The problem at this site is to cover exposed hydrophobic side chains on a set of strands while accommodating the charged and polar groups on the loops and helices around them. The target is a diguanylate cyclase from Pseudoalteromonas espejiana, possibly a single domain of it, and the binder is a nanobody. All structures are computed, and every effect on binding is an estimate from them that no experiment has checked.

Target sequence: MECGDDLAIILIDIDHFKLFNDRYGHVEGDLCLYNVAQAIACTVSRTEDFVARYGGEEFVVLLPQTDKQGALFIAEHIQKAIEELQIPHADSFTGYLTLSMGINAINKDVECAQKDFIKAADSALYYSKRQGRNCLALS

Starting nanobody: QVQLQESGGGLVQAGGSLRLSCVASGRTISEDIVVWFRQAPGKERKFVAAILDGDTNYAESVKGRFTISRDNAKNTVHLQMNSLKPEDTAVYYCHSIDLGEKEYYWGKGTQVTVSS

Predicted starting complex, target first:
Amino acid sequence: MECGDDLAIILIDIDHFKLFNDRYGHVEGDLCLYNVAQAIACTVSRTEDFVARYGGEEFVVLLPQTDKQGALFIAEHIQKAIEELQIPHADSFTGYLTLSMGINAINKDVECAQKDFIKAADSALYYSKRQGRNCLALS
Amino acid sequence: QVQLQESGGGLVQAGGSLRLSCVASGRTISEDIVVWFRQAPGKERKFVAAILDGDTNYAESVKGRFTISRDNAKNTVHLQMNSLKPEDTAVYYCHSIDLGEKEYYWGKGTQVTVSS
């Protein structure tokens, strides 16, 4: 009965992607999106996990039966996978492409948390961007 | 006010089929992530299937037997359930995730019972 009813979400933005496109062109930007998407998908390997791109440079990961700590673990692995791609980004502080991520989870017993589920993850994502990007935040 | 209503549940013999529907009112869900979950008595809620545009994903336990689809003209998402097994017995819930407005909606569920 414990903690197995959770649903977690990770909202992901590519840092400074407009600047990436401005510097390298849209063809290179499209390849970057593809490589990032593949890296996320390889990291999120359970059959029931859902990974999708839903905006120009925004991704969503939906993790059934996963609490905040489990989602944090996955997000850290995504971050590491992106770091290992070593995609150059001259306008990034690190010189490489990075992500910012916001994480939330709900459980079956908290109806109010369900209403704020995605908004809390979005607020966490906004917070990670204000902390200097290239990081993740829990709501 | 946005509401999701599931229907199509019921009692069916093992090997049979049911088609669940999730109809939205109050907004269009054509661009939402729509997710089916199920919860068996005394068990944790489990993911069944999800759809966003043309992209679908399924729990391993239902892959090949269940098909999620979207009928945007009717503002409806369906879950076609074939080759049903007693272990598919559960309350099935439809959830909708609005990535644009950052809103999360859910239905009250529909009971599916598969007899042996």
């Amino acid at each position: 009965m414990e903690c197995g009813d959770d649903l977690a979400i990770i909202l992901i933005d590519i840092d400074h992607f407009k600047l990436f496109n401005d510097r390298y062109g849209h063809v290179e930007g499209d390849l970057c999106l593809y490589n990032v998407a593949q890296a996320i998908a390889c990291t999120v390997s359970r059959t029931e996990d859902f990974v999708a791109r839903y905006g120009g440079e925004e991704f969503v990961v939906l993790l059934p039966q996963t609490d905040k700590q489990g989602a944090l673990f996955i997000a850290e692995h995504i971050q590491k996978a992106i770091e290992e791609l070593q995609i150059p980004h001259a306008d990034s502080f690190t010189g490489y492409l990075t992500l910012s991520m916001g994480i939330n989870a709900i459980n079956k017993d908290v109806e109010c948390a369900q209403k704020d589920f995605i908004k809390a993850a979005d607020s966490a994502l906004y917070y990670s961007k204000r902390q200097g990007r290239n990081c993740l935040a829990l709501s | 006010q946005v509401q999701l209503q599931e229907s199509g549940g019921g009692l069916v013999q093992a090997g049979g089929s049911l088609r669940l529907s999730c109809v939205a009112s109050g907004r269009t869900i054509s661009e939402d992530i729509v997710v089916w979950f199920r919860q068996a008595p005394g068990k944790e809620r489990k993911f069944v299937a999800a759809i966003l545009d043309g992209d679908t994903n399924y729990a391993e336990s239902v892959k090949g037997r269940f098909t999620i689809s979207r009928d945007n003209a009717k503002n409806t998402v369906h879950l076609q359930m074939n080759s049903l097994k007693p272990e598919d017995t559960a309350v099935y819930y439809c959830h909708s995730i609005d990535l644009g407005e950052k809103e999360y909606y859910w239905g009250k569920g529909t009971q599916v019972t598969v007899s042996s």

Numbering runs sequentially along each chain and follows no antibody scheme. Changes are always to the binder, and each trial is compared with the reference, the best design up to that point.

Trial 1 makes Y104->S in CDR3, where the tyrosine rests against target I106, Q114 and F117. Predicted binding is about the same. Serine only grazes target D116, F117 and I118, while binder W106 picks up target I106 and binder N57 reaches target E48. The ring seems dispensable, perhaps because other residues compensate, but the starting design remains the reference.

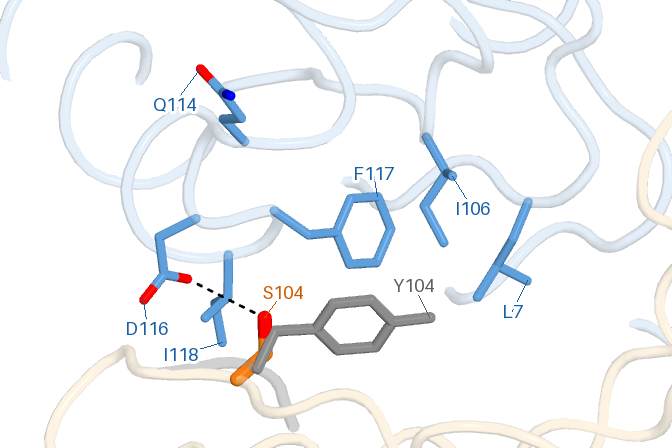
Y104->S near target I106, Q114 and F117, with the old side chain gray, the new one orange and target residues blue. The close-ups each come from a single predicted structure, whose polar contacts are dashed; only those that persist from model to model count as bonds in the text.

Trial 2 tries T56->I at a CDR2 position with no consistent target contact. This design is predicted to bind better and becomes the reference. Isoleucine just brushes target F50. Replacing a hydroxyl with hydrocarbon may suit the edge of that aromatic patch, though so light a contact is a thin explanation.

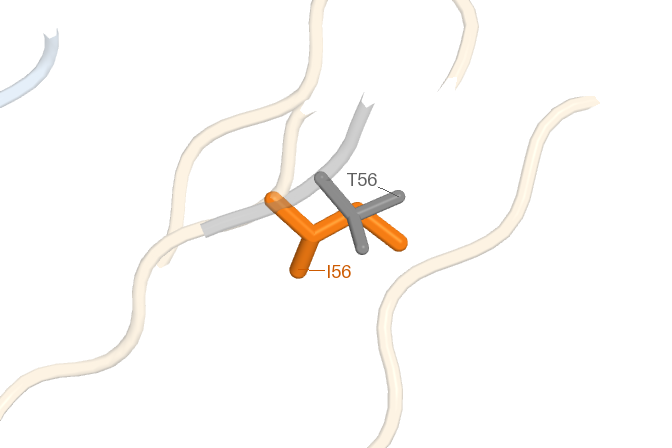
T56->I, with no target residue near enough to be drawn.

Trial 3 introduces Y104->P, again replacing the tyrosine that meets target I106, Q114 and F117. The variant is predicted to bind far worse, and no reliable binding mode emerges. Since serine is tolerated, the likely trouble lies in the backbone, where proline removes an amide hydrogen and restricts the shape of CDR3.

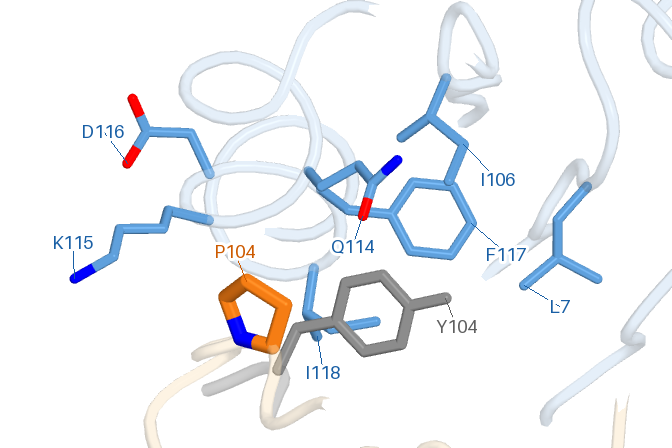
Y104->P laid onto the earlier design's pose, near target I106, Q114, F117 and I118.

Trial 4 pairs I56->Y, at the fringe of target F50, with I97->T, in a CDR3 position that contacts target L62 and I118. Together they are predicted to bind much worse, leaving the nanobody's placement uncertain. Threonine may be too small and polar for its surroundings, or tyrosine too bulky, and the two effects cannot be separated.

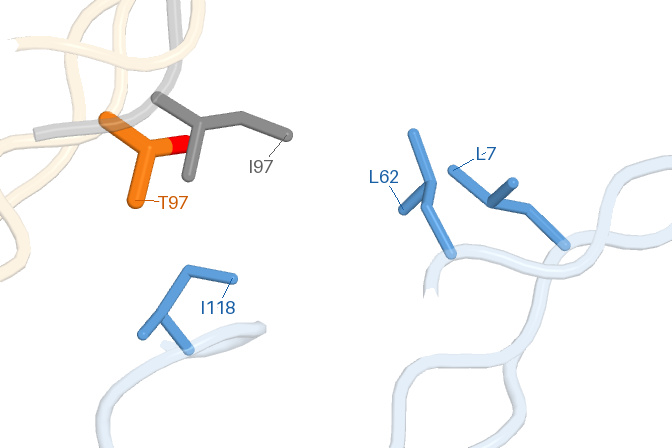
I97->T among target L7, L62 and I118.

Trial 5 combines N57->K in CDR2 with K102->I in CDR3. The asparagine hydrogen-bonds to the backbone of target T47 and D49 and touches E48 and F50. The lysine lies along target I118 and K119 and forms a salt bridge with D122. Predicted binding is far worse, with no dependable model of the complex. Isoleucine cannot make that salt bridge, a plausible cost, although this trial alone cannot assign blame.

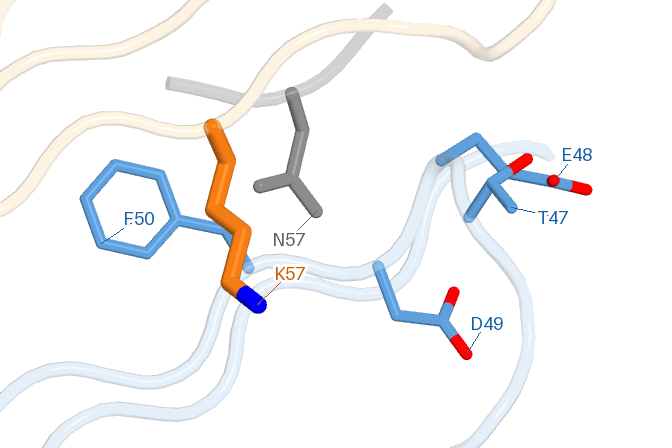
N57->K beside target T47, E48, D49 and F50.

Trial 6 makes K102->R, replacing the same partner of target I118, K119 and D122. Although the charge is preserved, the design is predicted to bind much worse and has no convincing docked arrangement. The site may need lysine's slender chain and compact tip, which arginine's broad guanidinium group does not reproduce.

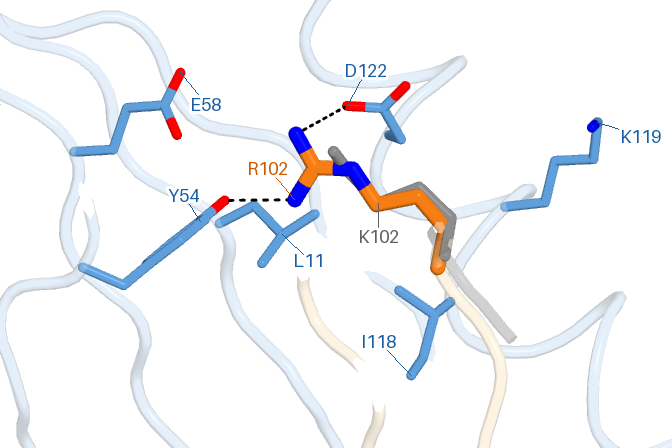
K102->R near target I118, K119 and D122.

Trial 7 puts G100->Y into CDR3, where the glycine makes no lasting contact. The result is predicted to bind better, and it takes over as the reference, keeping I56. The new ring settles against target Y54, probably burying aromatic surface that glycine has no side chain to cover.

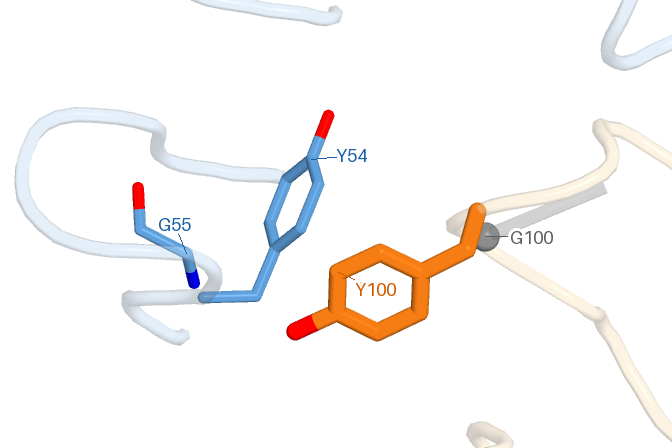
G100->Y beside target Y54 and G55.

Trial 8 follows with Y100->P, exchanging the ring that lies on target Y54. Predicted binding becomes far worse. Proline holds no steady contact with the target, so the aromatic pairing is gone, and its rigid backbone may also distort the loop.

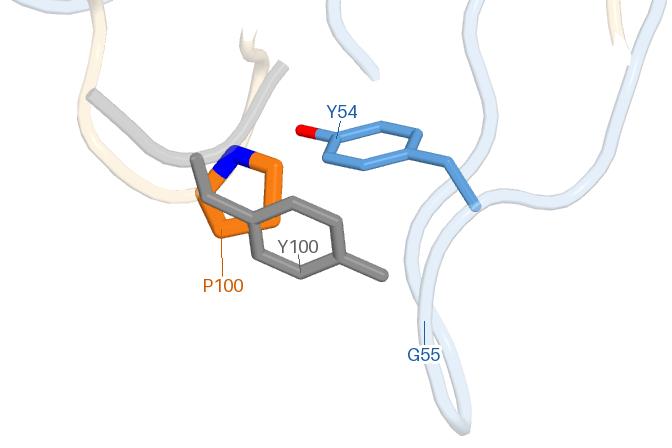
Y100->P beside target Y54 and G55.

Trial 9 applies Y100->Q and K102->N, altering the partners of target Y54 and of target I118, K119 and D122. This variant is predicted to bind much worse, and its position on the target is unresolved. Neutral amides supply neither a ring nor a positive charge, and either loss could be responsible.

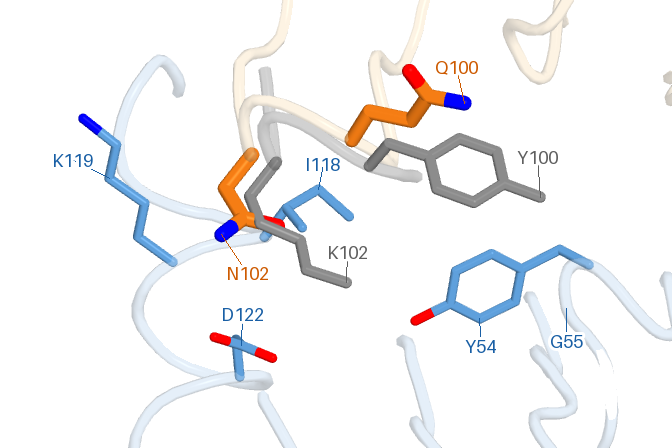
Y100->Q and K102->N near target Y54, I118, K119 and D122.

Trial 10 tests I97->M at the contact with target L62 and I118. Predicted binding is essentially unchanged, so the reference keeps isoleucine. Methionine reaches the same residues, suggesting that this spot accepts more than one shape of hydrophobic chain.

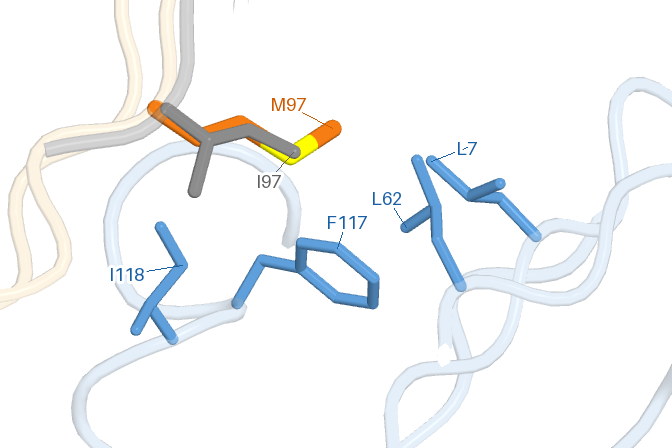
I97->M among target L7, L62, F117 and I118.

Trial 11 makes I33->Y in CDR1, where isoleucine sits against target F50 and V60. The design is predicted to bind far worse and yields no trustworthy pose. A large, rigid ring probably does not fit this part of the hydrophobic surface.

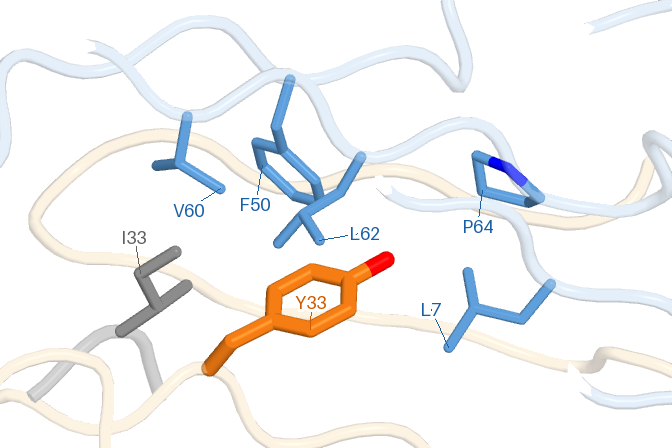
I33->Y near target F50, V60 and L62.

Trial 12 takes N57->K alone. In the current reference, the asparagine touches target F50 and hydrogen-bonds to the backbone of D49. The variant is predicted to bind about equally well and is not adopted. Lysine lies along target E48, D49 and F50 without that hydrogen bond, while binder R45 gains one to the backbone of target E2. This tolerance points to K102->I as the likelier culprit in trial 5, although the reference has since changed.

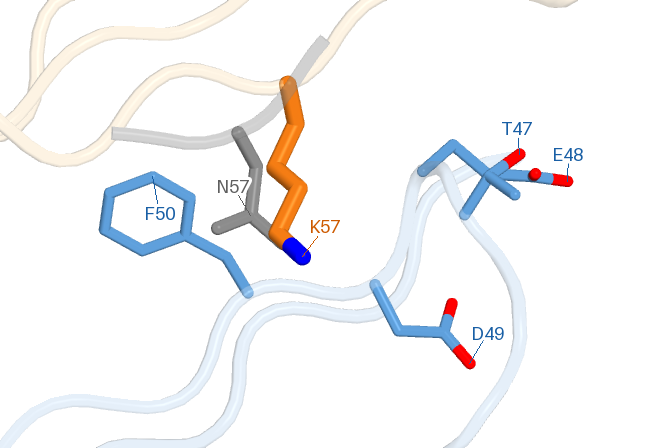
N57->K alongside target T47, E48, D49 and F50.

Trial 13 introduces V35->T at a CDR1 residue that only skims target L62. It is predicted to bind much worse. Threonine skims L62 too, and binder W106 loses contact with target Q114. These small shifts hardly explain the result, though a hydroxyl may be costly in a sheltered, nonpolar spot.

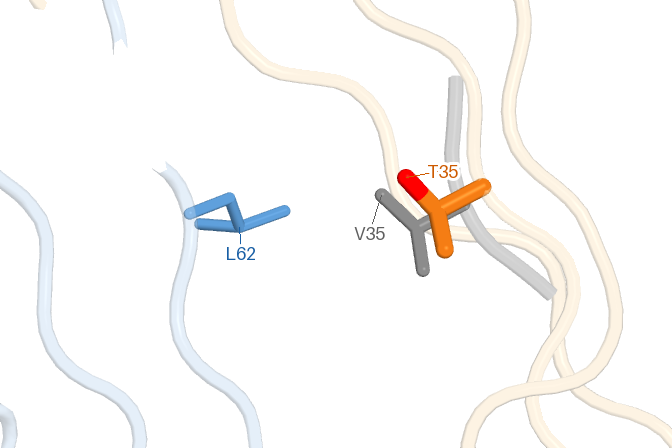
V35->T next to target L62.

Trial 14 joins I33->L, at the contact with target F50 and V60, to N57->K, at the contact with target D49 and F50. The pair is predicted to bind better, and both changes enter the reference. Leucine keeps F50 but gives up V60, and binder I97 loses target L62. Lysine now runs along target T47, E48 and F50 and hydrogen-bonds to the backbone of D49. Because lysine alone makes no difference, leucine seems to contribute, perhaps by letting CDR2 seat more favorably, but it is never tested alone.

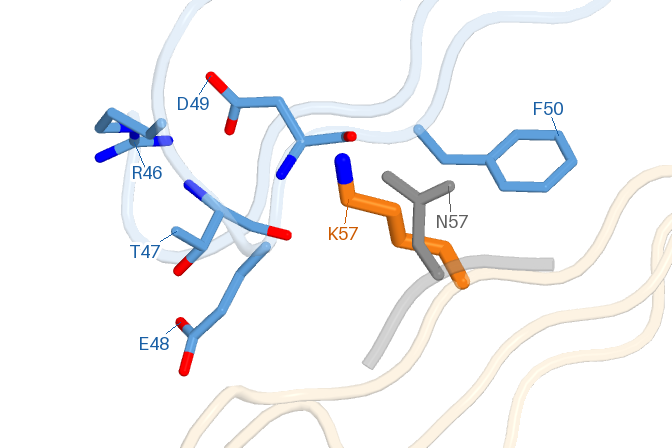
N57->K by target R46, T47, E48, D49 and F50.

Trial 15 makes L99->I in CDR3, where leucine covers target Y54 and V60. Predicted binding is far worse. Isoleucine keeps those contacts and adds target I118, and binder E44 gains a hydrogen bond to target Q65. However, binder Y100 loses its hydrogen bond to the backbone of target G55, and binder W106 leaves target K115. Branching closer to the backbone may push the loop out of position.

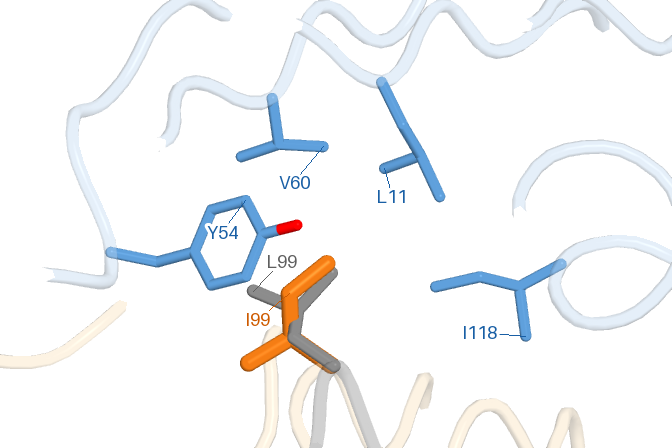
L99->I among target L11, Y54, V60 and I118.

Trial 16 tries L33->F, replacing the leucine that rests on target F50. The variant is predicted to bind much worse, even though phenylalanine reaches target V60 and L62 as well as F50. Tyrosine has a similar outcome here, so aromatic bulk is a likelier problem than the hydroxyl. Touching more residues need not mean fitting them well.

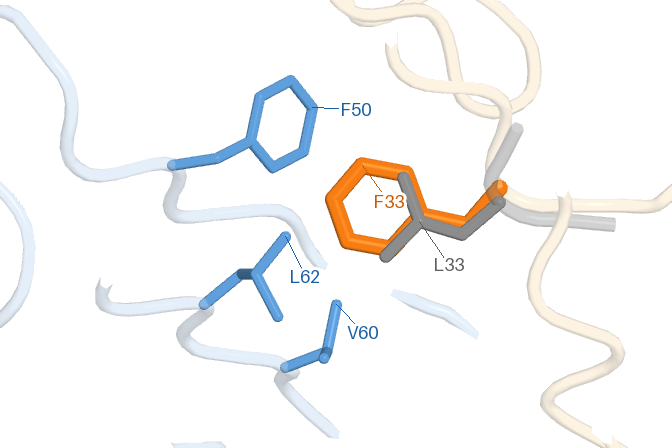
L33->F near target F50, V60 and L62.

Trial 17 makes L52->I in CDR2, another contact with target F50. The design is predicted to bind far worse. Isoleucine still meets F50, while binder D55 loses target A52 and binder E44 gains target G4. The altered branching may shift CDR2, but the contacts do not clearly account for so large an effect.

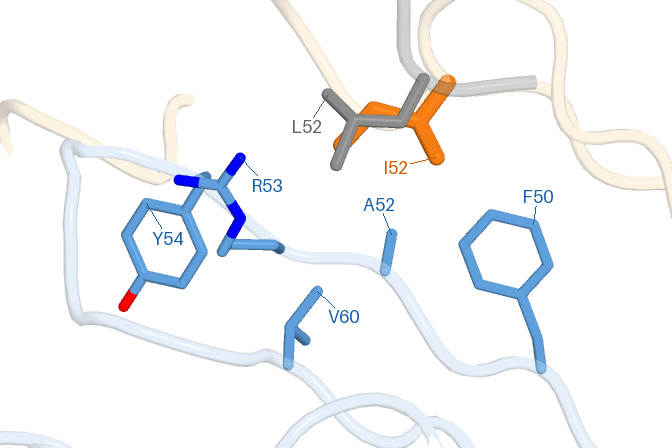
L52->I near target F50, A52 and Y54.

The best design overall is the one from trial 14, carrying I33->L, T56->I, N57->K and G100->Y. It is predicted to bind far better than the start, and its interface is modeled with confidence.

Final nanobody: QVQLQESGGGLVQAGGSLRLSCVASGRTISEDLVVWFRQAPGKERKFVAAILDGDIKYAESVKGRFTISRDNAKNTVHLQMNSLKPEDTAVYYCHSIDLYEKEYYWGKGTQVTVSS

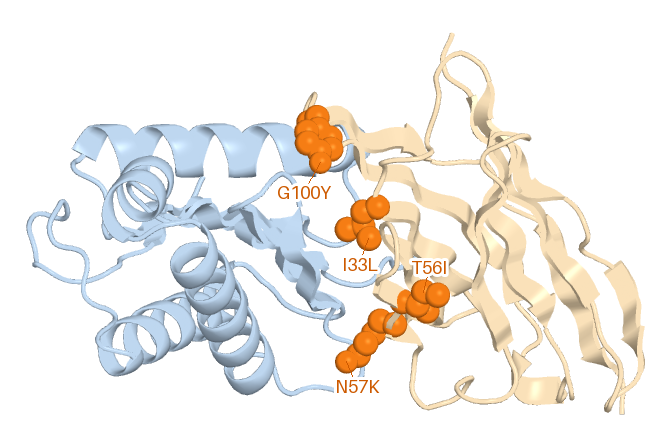
The whole final complex, with the target pale blue, the binder pale orange and side chains that differ from the start as orange spheres.

The predictions favor closely fitted aliphatic side chains over the target's strands. Target F50 is surrounded by binder L33, A50, L52, D55 and K57, with I56 preferred to threonine nearby. Binder L99 covers target Y54 and V60, and Y100 adds a ring against Y54 and a hydrogen bond to the backbone of G55. Position 97, facing target I118, accepts isoleucine or methionine.

On the helical side, the models favor lysine specifically at binder position 102, paired with target D122. Binder E103 pairs with target K119, and framework residues F37, R45, F47 and W106 extend the interface, but none of these is varied. Position 104 tolerates serine, and position 57 takes asparagine or lysine.

The predictions argue against aromatic rings at binder position 33, threonine at 35, proline at 100 or 104, arginine at 102, and isoleucine for leucine at 52 or 99. At this site, exact side-chain shape appears to matter even when charge or hydrophobicity is preserved.